# Side-chain replacements in a minibinder designed against HisH

The target was bacterial imidazole glycerol phosphate synthase subunit HisH: MAATRTTWWRRSSRPLRGRSPRRVTVTAALTRSRPPKACCEVTVGAPSHVPPRVAVVDYGMGNLASVAKALARSGADVRVTQSAAEVRGAAGVVLPGVGAFGDAAARLEQTGLGAVVLERIAAGTPFLGVCLGLQLLFESSSEGGRRPGLGVLGGTVELLPTDLKVPHIGWNDLEWGPAGAGMARGLPAPAIVYFVHSYAALPTDPAVVAATTDYGGRVVAAVARDNVWAVQFHPEKSSAVGLQLLGNFVATIRQEAGLS

The starting design was an 88-residue minibinder: MNLKWKEDFDTREEFARAYGKAWNEEMEEEWIAEGNAGTAKEILRENAEPMADAATEDAILDIGEDFTEEEQEEIYDIVLEGMEEYLQ

Structure prediction before any mutation:
């Protein structure tokens, strides 16, 4: 029997020193405590014979290397690309992003990649928005003055409505809704993920809310509708939980390709 | 972050330290892009522990080896040192 050492073992009880408990006024208290996973074959997120092509849309903003690395670890054949043709030809599309909403929206328009993203979503291609990529799906954001987004989902993006410190930084728990069942598959309870944001989405349709987190009130952490997934947190920085979630996304691509 | 274990680094100490610096550099760039240029380093310093936890988990995945809890704490301490060096 091989050694029982696991690559996923984390310090299960490292407290955030000086941080208050989650229940009252500070939610940045983080527990990354999980028992080490048994060394077993995980079916979700495992690579197949032919990894599906996933385009990571490069519109000039974001840390694309970390997102691409995490997707590749999760079983995708990743192409970081500015090419409309490569985005159109991909089996899945990821819209990443960090930085100012208005700048990102402007770059998507200038490059024409926003229109390509809308085309792929309308065609039913599996889609994942990450961090700013979630926010860009909404009708507008108040960041830096009211700016229009892609308008895929009804609602707006507003400064976190909380008395706690803004930005929301750290590891926090997800509370899953019914729309999040696909994302949540195989995740521990609670699933703990890494947040870093000052603005949050306010969807008009509560049915798209896949997950929330508590940060001085309920904050939308993920949305899902049909082929569209998006997360406010950074799965590429969320350790094993994040990799499993990305594996769940890649699995939807395989299912679409294999079962359609 | 585009750090490559074994391609760019000979020891886990060198890698972990560089990882901490790069992590904070990336986070600072994100904060500045969100309009927080004047407070970005202060925010990073005030949140050093959750940043170091996240960076250490990611660095360990990149190394791809099994580490004891003690070894993971050593990596964490070095990552944190790199983060603190960046903020000076």
């Amino acid at each position: 029997m091989a050694a029982t050492r696991t690559t996923w073992w984390r310090r299960s009880s490292r407290p955030l020193r000086g941080r208050s408990p989650r229940r009252v006024t500070v939610t940045a208290a983080l527990t990354r405590s999980r028992p080490p996973k048994a060394c077993c074959e995980v079916t979700v997120g495992a690579p197949s014979h032919v990894p599906p092509r996933v385009a990571v849309v490069d519109y000039g903003m974001g840390n694309l290397a970390s997102v691409a690395k995490a997707l590749a670890r999760s079983g995708a054949d990743v192409r970081v690309t500015q090419s409309a043709a490569e985005v159109r030809g991909a089996a899945g599309v990821v819209l990443p992003g960090v930085g100012a909403f208005g700048d990102a929206a402007a770059r998507l328009e200038q490059t024409g990649l926003g229109a390509v993203v809308l085309e792929r979503i309308a065609a039913g291609t599996p889609f994942l928005g990450v961090c700013l990529g979630l926010q860009l799906l909404f009708e507008s954001s108040s960041e830096g003055g009211r700016r229009p987004g892609l308008g895929v989902l009804g609602g707006t993006v507003e400064l976190l409505p909380t008395d706690l410190k803004v930005p929301h930084i750290g590891w926090n728990d997800l509370e899953w809704g019914p729309a999040g069942a696909g994302m949540a598959r195989g995740l521990p309870a609670p699933a703990i993920v890494y947040f870093v944001h000052s603005y949050a989405a306010l969807p008009t349709d509560p049915a798209v809310v896949a997950a929330t987190t508590d940060y001085g009130g309920r904050v939308v952490a993920a949305v899902a509708r049909d082929n569209v997934w998006a997360v406010q947190f950074h799965p590429e920085k969320s350790s094993a939980v994040g990799l499993q979630l990305l594996g769940n996304f890649v699995a939807t691509i395989r299912q679409e390709a294999g079962l359609s | 972050m585009n750090l490559k274990w074994k391609e760019d680094f000979d020891t886990r100490e060198e890698f972990a330290r560089a990882y901490g610096k790069a992590w904070n550099e990336e986070m600072e760039e994100e904060w500045i892009a969100e309009g927080n240029a004047g407070t970005a380093k202060e925010i990073l310093r005030e949140n050093a522990e959750p940043m170091a936890d996240a960076a250490t988990e990611d660095a360990i995945l990149d190394i791809g080896e099994d580490f004891t809890e003690e070894e993971q704490e050593e990596i964490y301490d070095i990552v944190l040192e790199g983060m603190e060096e960046y903020l000076q």

The site combined a largely nonpolar patch on the target (P167, I169, W171, Y194 and V196) with several basic residues. Binder helix 1 laid W31 on the patch and gathered W23, E26 and M27 around target K237. Helix 2 also covered the patch, and its D58 and D62 formed salt bridges in the region of target K69 and R73.

All structures were computed, and the effect of each replacement was inferred from those predictions rather than measured. Each round modified the best design so far, called the template, and was compared with it.

## Round 1: N47->Q/M51->N

Predicted binding was stronger with N47->Q/M51->N in helix 2. Both original residues had rested against target I169. In a shifted pose, binder Q47 hydrogen-bonded to the I169 backbone and N51 to target W171, while a salt bridge from binder E46 to target K165 was lost. The amides may have suited the polar groups within this nonpolar patch, although their contributions were not separated. This variant became the template.

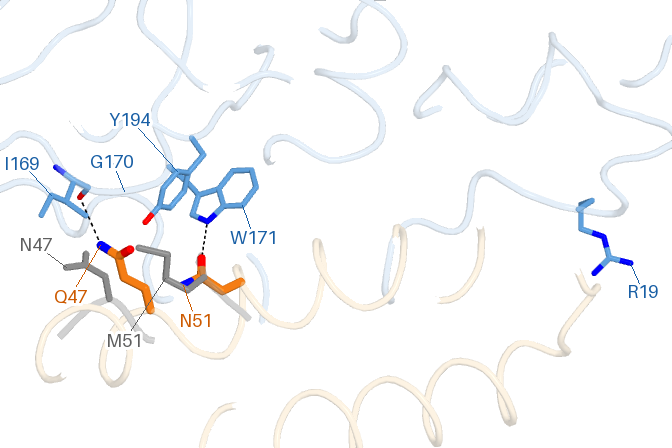
N47->Q/M51->N is shown with old side chains in gray, new ones in orange, and target R19, I169, G170, W171 and Y194 in blue. Only one of the repeated predictions is pictured each time, with dashes for its possible hydrogen bonds; some don't hold up in repeat predictions, and the text doesn't count them.

## Round 2: R12->I/E30->M

R12->I/E30->M, in helix 1, made predicted binding much stronger. Binder E30 had hydrogen-bonded to target N63 but lay near the like-charged target E236, whereas M30 packed against target V196 and H234. Binder R12 had lacked a steady partner, while I12 met target L30 through packing and a backbone hydrogen bond.

The pose moved, adding contacts that included a hydrogen bond from binder W31 to target Y194. Relief of charge repulsion and better nonpolar packing were both plausible causes, and both replacements were carried forward.

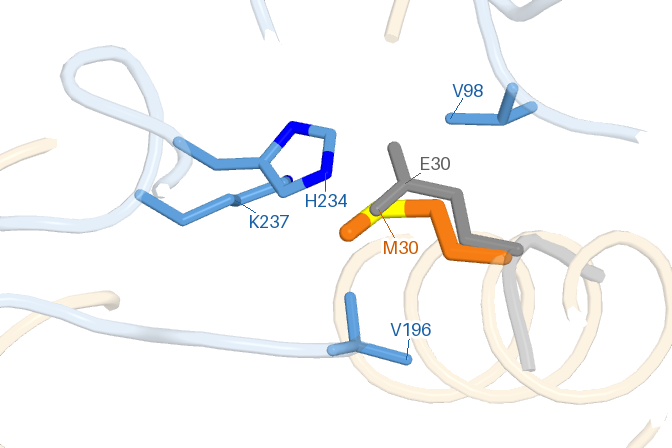
E30->M is shown with target V98, V196, H234 and K237, the old binder superimposed on the new pose.

## Round 3: E7->R/F9->L

The loop replacements E7->R/F9->L weakened predicted binding. Both original residues had made backbone hydrogen bonds to target R34, and neither successor held a steady contact in the altered pose. Placing arginine near a target arginine, or changing the loop's shape, may have been responsible. The template was retained.

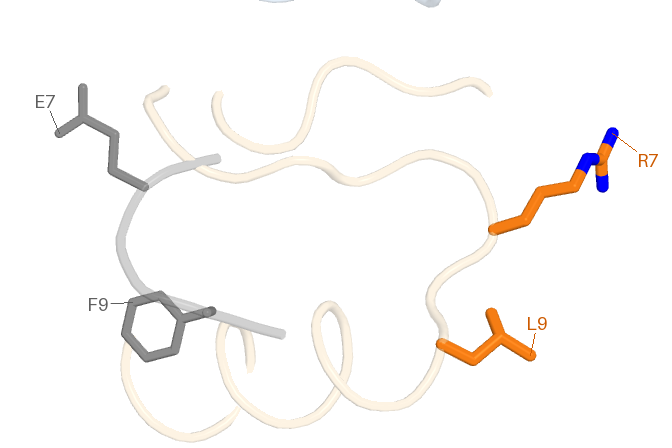
E7->R/F9->L is shown with the old binder superimposed on the new pose and no target residue near enough to draw.

## Round 4: E26->L/P50->Q

With E26->L/P50->Q, predicted binding was much weaker. In helix 1, E26 had formed a salt bridge with target K237 and a hydrogen bond to target S66. Leucine lay against target N63 and K237 but could supply neither bond. In helix 2, Q50 touched target W9 and W171 as proline had. The lost polar bonds seemed the likelier cause, though the pose also shifted, costing packing at target V98 and R73. Neither replacement was kept.

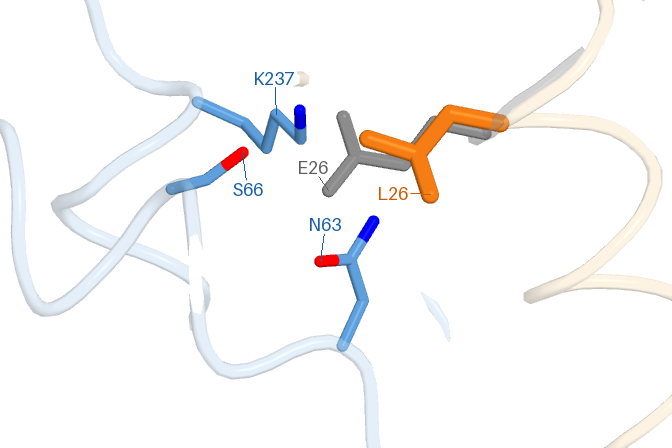
E26->L is shown beside target N63, S66 and K237.

## Round 5: N2->V

N2->V left predicted binding essentially unchanged. Either side chain at this loop position only grazed target A65. A shift in pose added salt bridges from binder D58 to target K69 and from binder E73 to target R14, without evident benefit, and the template stood.

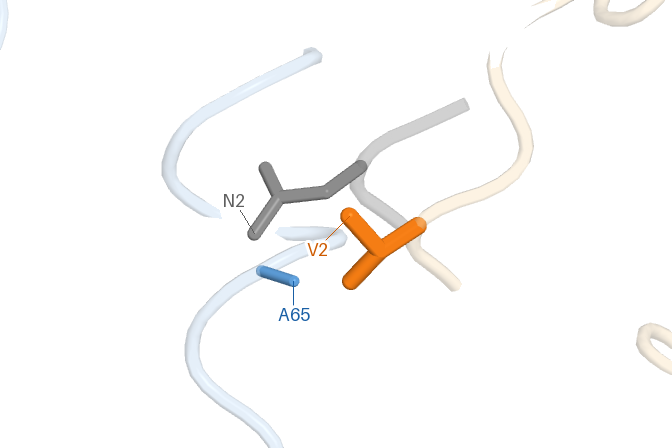
N2->V is shown next to target A65.

## Round 6: K6->R/E34->I

Predicted binding was about the same after K6->R/E34->I. The loop residue K6 had made a backbone hydrogen bond to target R34, which R6 scarcely reached. In helix 1, E34 had contacted target V196 and H197 and made a backbone hydrogen bond to target S198, while I34 packed against target P167 and V196. Nonpolar contact may have offset the lost bonds. The pair was not adopted.

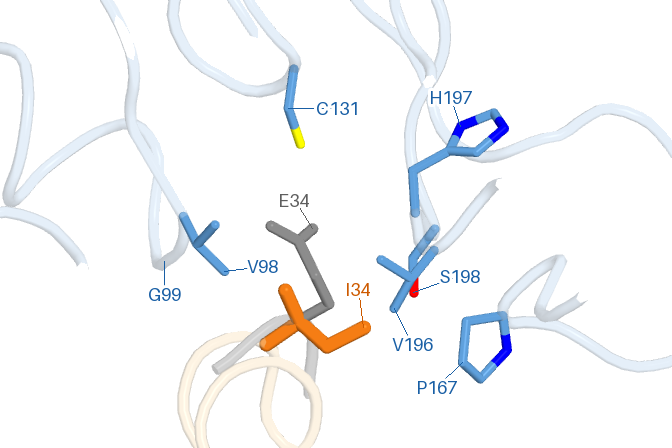
E34->I is shown among target V98, G99, C131, P167, V196, H197 and S198.

## Round 7: D77->L/E81->M

In helix 3, D77->L/E81->M had no appreciable effect on predicted binding. Binder D77 had only brushed target R19 and S20, and neither L77 nor either residue at position 81 made a lasting contact. The added nonpolar surface apparently found nothing to cover, and the template was unchanged.

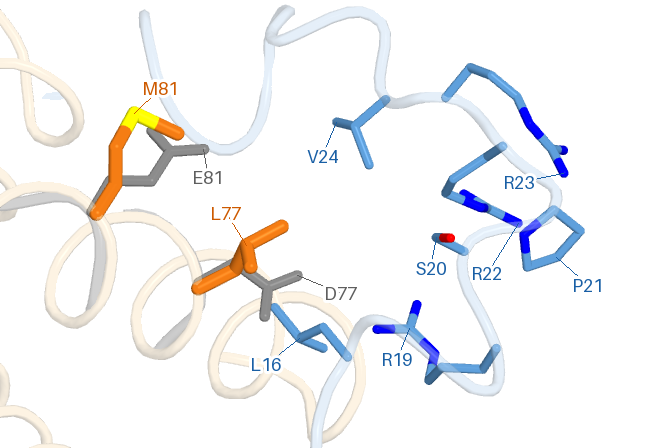
D77->L/E81->M is shown with target L16, R19, S20, P21, R22, R23 and V24.

## Round 8: K6->R/D10->Q

K6->R/D10->Q gave predicted binding comparable to the template's. Both loop positions kept their backbone hydrogen bonds to target R34, but neutral Q10 could not reproduce the salt bridge that D10 had made with it. That charge pair therefore appeared dispensable here. Neither replacement was carried forward.

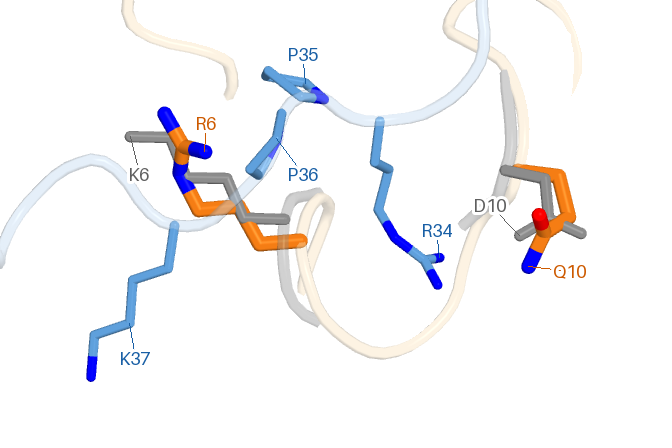
K6->R/D10->Q is shown alongside target R34, P35, P36 and K37.

## Round 9: E49->N/T56->Q

Little changed in predicted binding with E49->N/T56->Q in helix 2. Neither original residue had engaged the target steadily, and of the new ones only N49 skimmed it, at R11. As the pose moved, binder M30 gained contact with target K237 and binder W31 lost contacts with target Y194 and V196. The template remained in place.

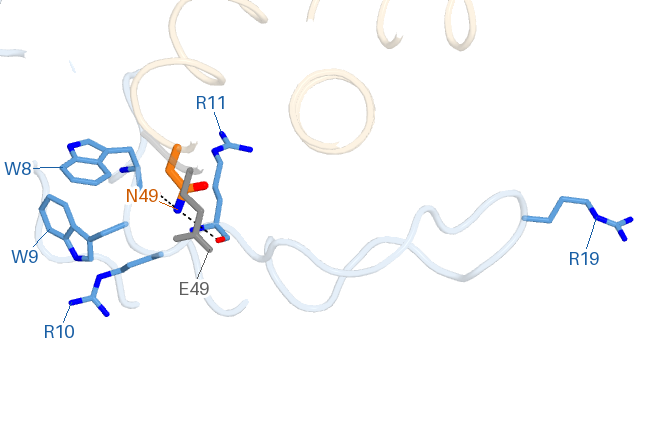
E49->N is shown near target W8, W9, R10, R11 and R19.

## Round 10: K6->R/E74->P

K6->R/E74->P made predicted binding neither stronger nor weaker. Binder R6 kept the backbone bond to target R34 and added contact with target C40. In helix 3, P74 preserved packing against target L30 but lost the hydrogen bond and packing that E74 had made with target T27. Proline often disturbs helices, yet it was tolerated in this pair, which was not kept.

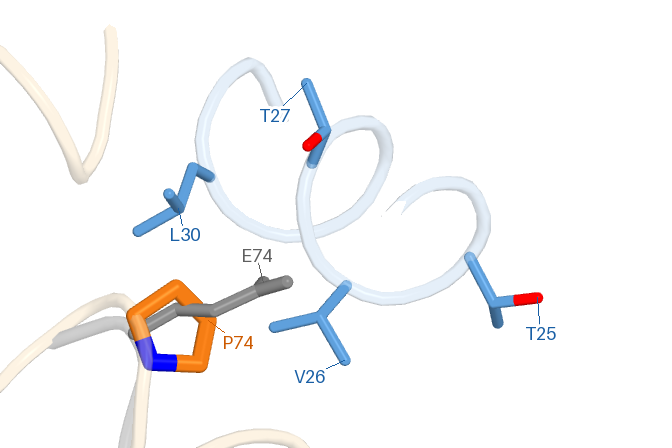
E74->P is shown with target T25, V26, T27 and L30.

## Round 11: Q47->E

Predicted binding held roughly level with Q47->E in helix 2. Glutamate lacks glutamine's amide donor, and it lost the hydrogen bond to the target I169 backbone, only lightly touching target G170 and W171. In the shifted pose, binder E57 bonded to the backbone of target A240. The Q47 bond was apparently either modest in value or compensated. The template kept glutamine.

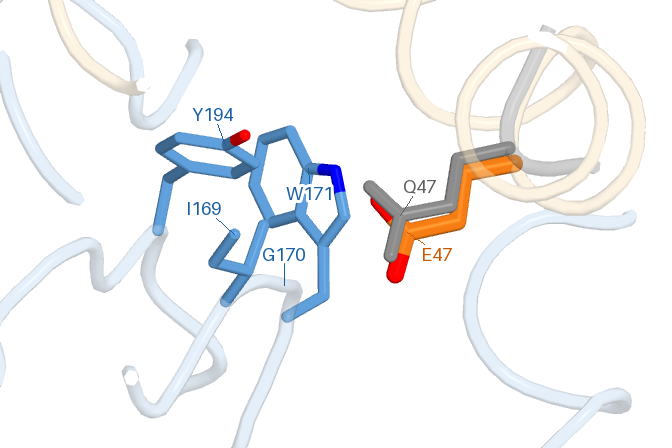
Q47->E is shown beside target I169, G170, W171 and Y194.

## Round 12: N36->A

N36->A, in the loop after helix 1, strengthened predicted binding. Both residues sat against target P167, so although the pose shifted, the contacts did not explain the gain. A small nonpolar side chain may fit beside a proline ring more easily than an amide does. A36 entered the template.

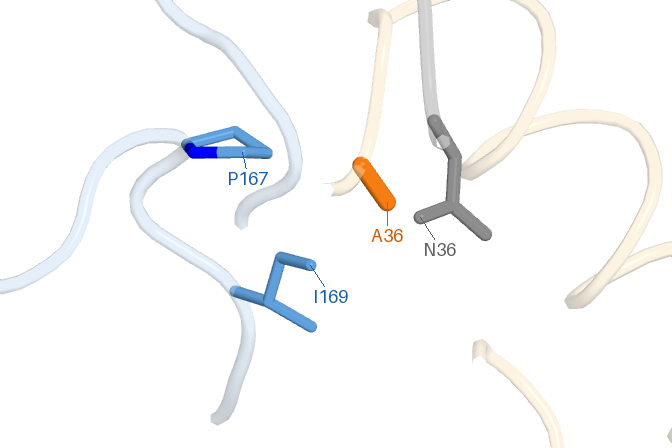
N36->A is shown next to target P167 and I169.

## Round 13: E13->F/A36->R

Predicted binding became much weaker with E13->F/A36->R. In helix 1, F13 gained packing against target V26 and a backbone hydrogen bond with target L30, where E13 had made no stable contact. Binder R36 still touched target P167, but hydrogen bonds from binder Y19 to target K69 and from binder E34 to target S198 disappeared. A bulky, charged residue at position 36 may have disturbed its neighbors, though F13 could also have been responsible. The pair was discarded.

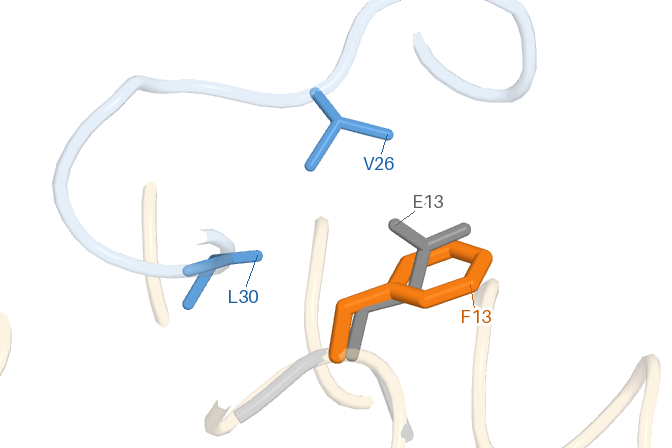
E13->F is shown with target V26 and L30, the old binder superimposed on the new pose.

## Round 14: E7->N/E29->R

E7->N/E29->R produced no clear change in predicted binding. Loop residue E7 had no steady contact in this template, and N7 barely reached target R34. Position 29 in helix 1 found no partner with either charge, which probably explained its tolerance. The template was retained.

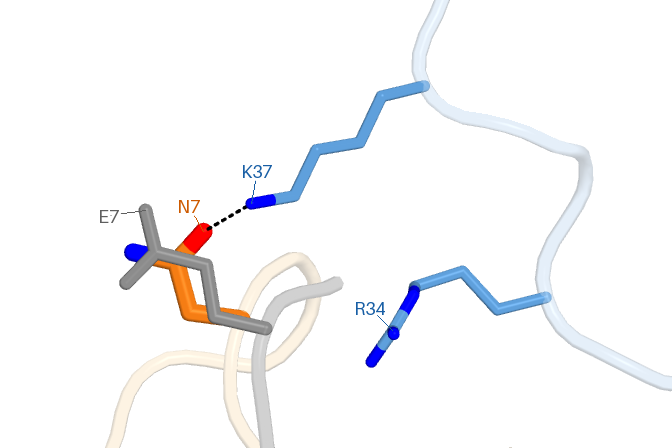
E7->N is shown with target R34 and K37, the old binder superimposed on the new pose.

## Round 15: M27->L/W31->M

The helix 1 pair M27->L/W31->M gave stronger predicted binding. Binder L27 preserved methionine's contacts with target Y194 and K237. M31 stayed against target I169 but gave up tryptophan's contact with target V196 and its hydrogen bond to target Y194, which now bonded to binder Q47. Removing the large indole may have let Q47 approach, although the two replacements were not tested separately. Both were kept.

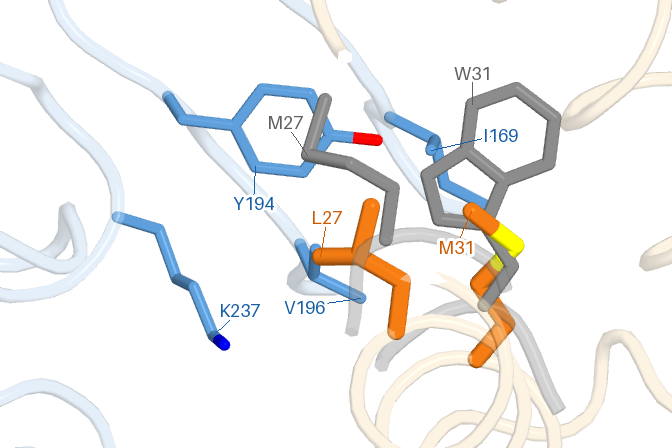
M27->L/W31->M is shown among target I169, Y194, V196 and K237.

## The final design and the target's preferences

The best design overall came from round 15: MNLKWKEDFDTIEEFARAYGKAWNEELEEMMIAEGAAGTAKEILREQAEPNADAATEDAILDIGEDFTEEEQEEIYDIVLEGMEEYLQ

It carried R12->I/M27->L/E30->M/W31->M/N36->A/N47->Q/M51->N. Its interface was modelled with confidence, and its predicted binding was much stronger than that of the starting design.

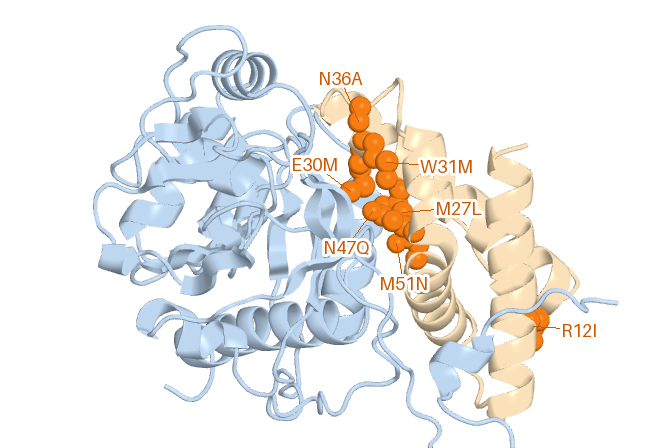
The final complex is shown with the target in pale blue, the binder in pale orange, and side chains that differ from the start as orange spheres.

The predictions favored medium-sized nonpolar side chains on binder helix 1: L27 against target Y194 and K237, M30 against V196, H234 and K237, and M31 against I169. A small residue at binder position 36 suited target P167. On helix 2, the amides Q47 and N51 were favored together, bonding to the target's I169 backbone, Y194 and W171, although glutamate was tolerated at position 47.

Around this center, the favored design matched the target's basic residues with acids, placing E26 at target K237 and D58 and D62 by target K69 and R73. Replacements at peripheral positions with little contact generally offered no benefit. With the caution that each came from a paired change, the predictions argued against an acid at binder position 30 near target E236, loss of the acid at 26, a bulky cation at 36, and changes at 7 and 9 that released the loop from target R34.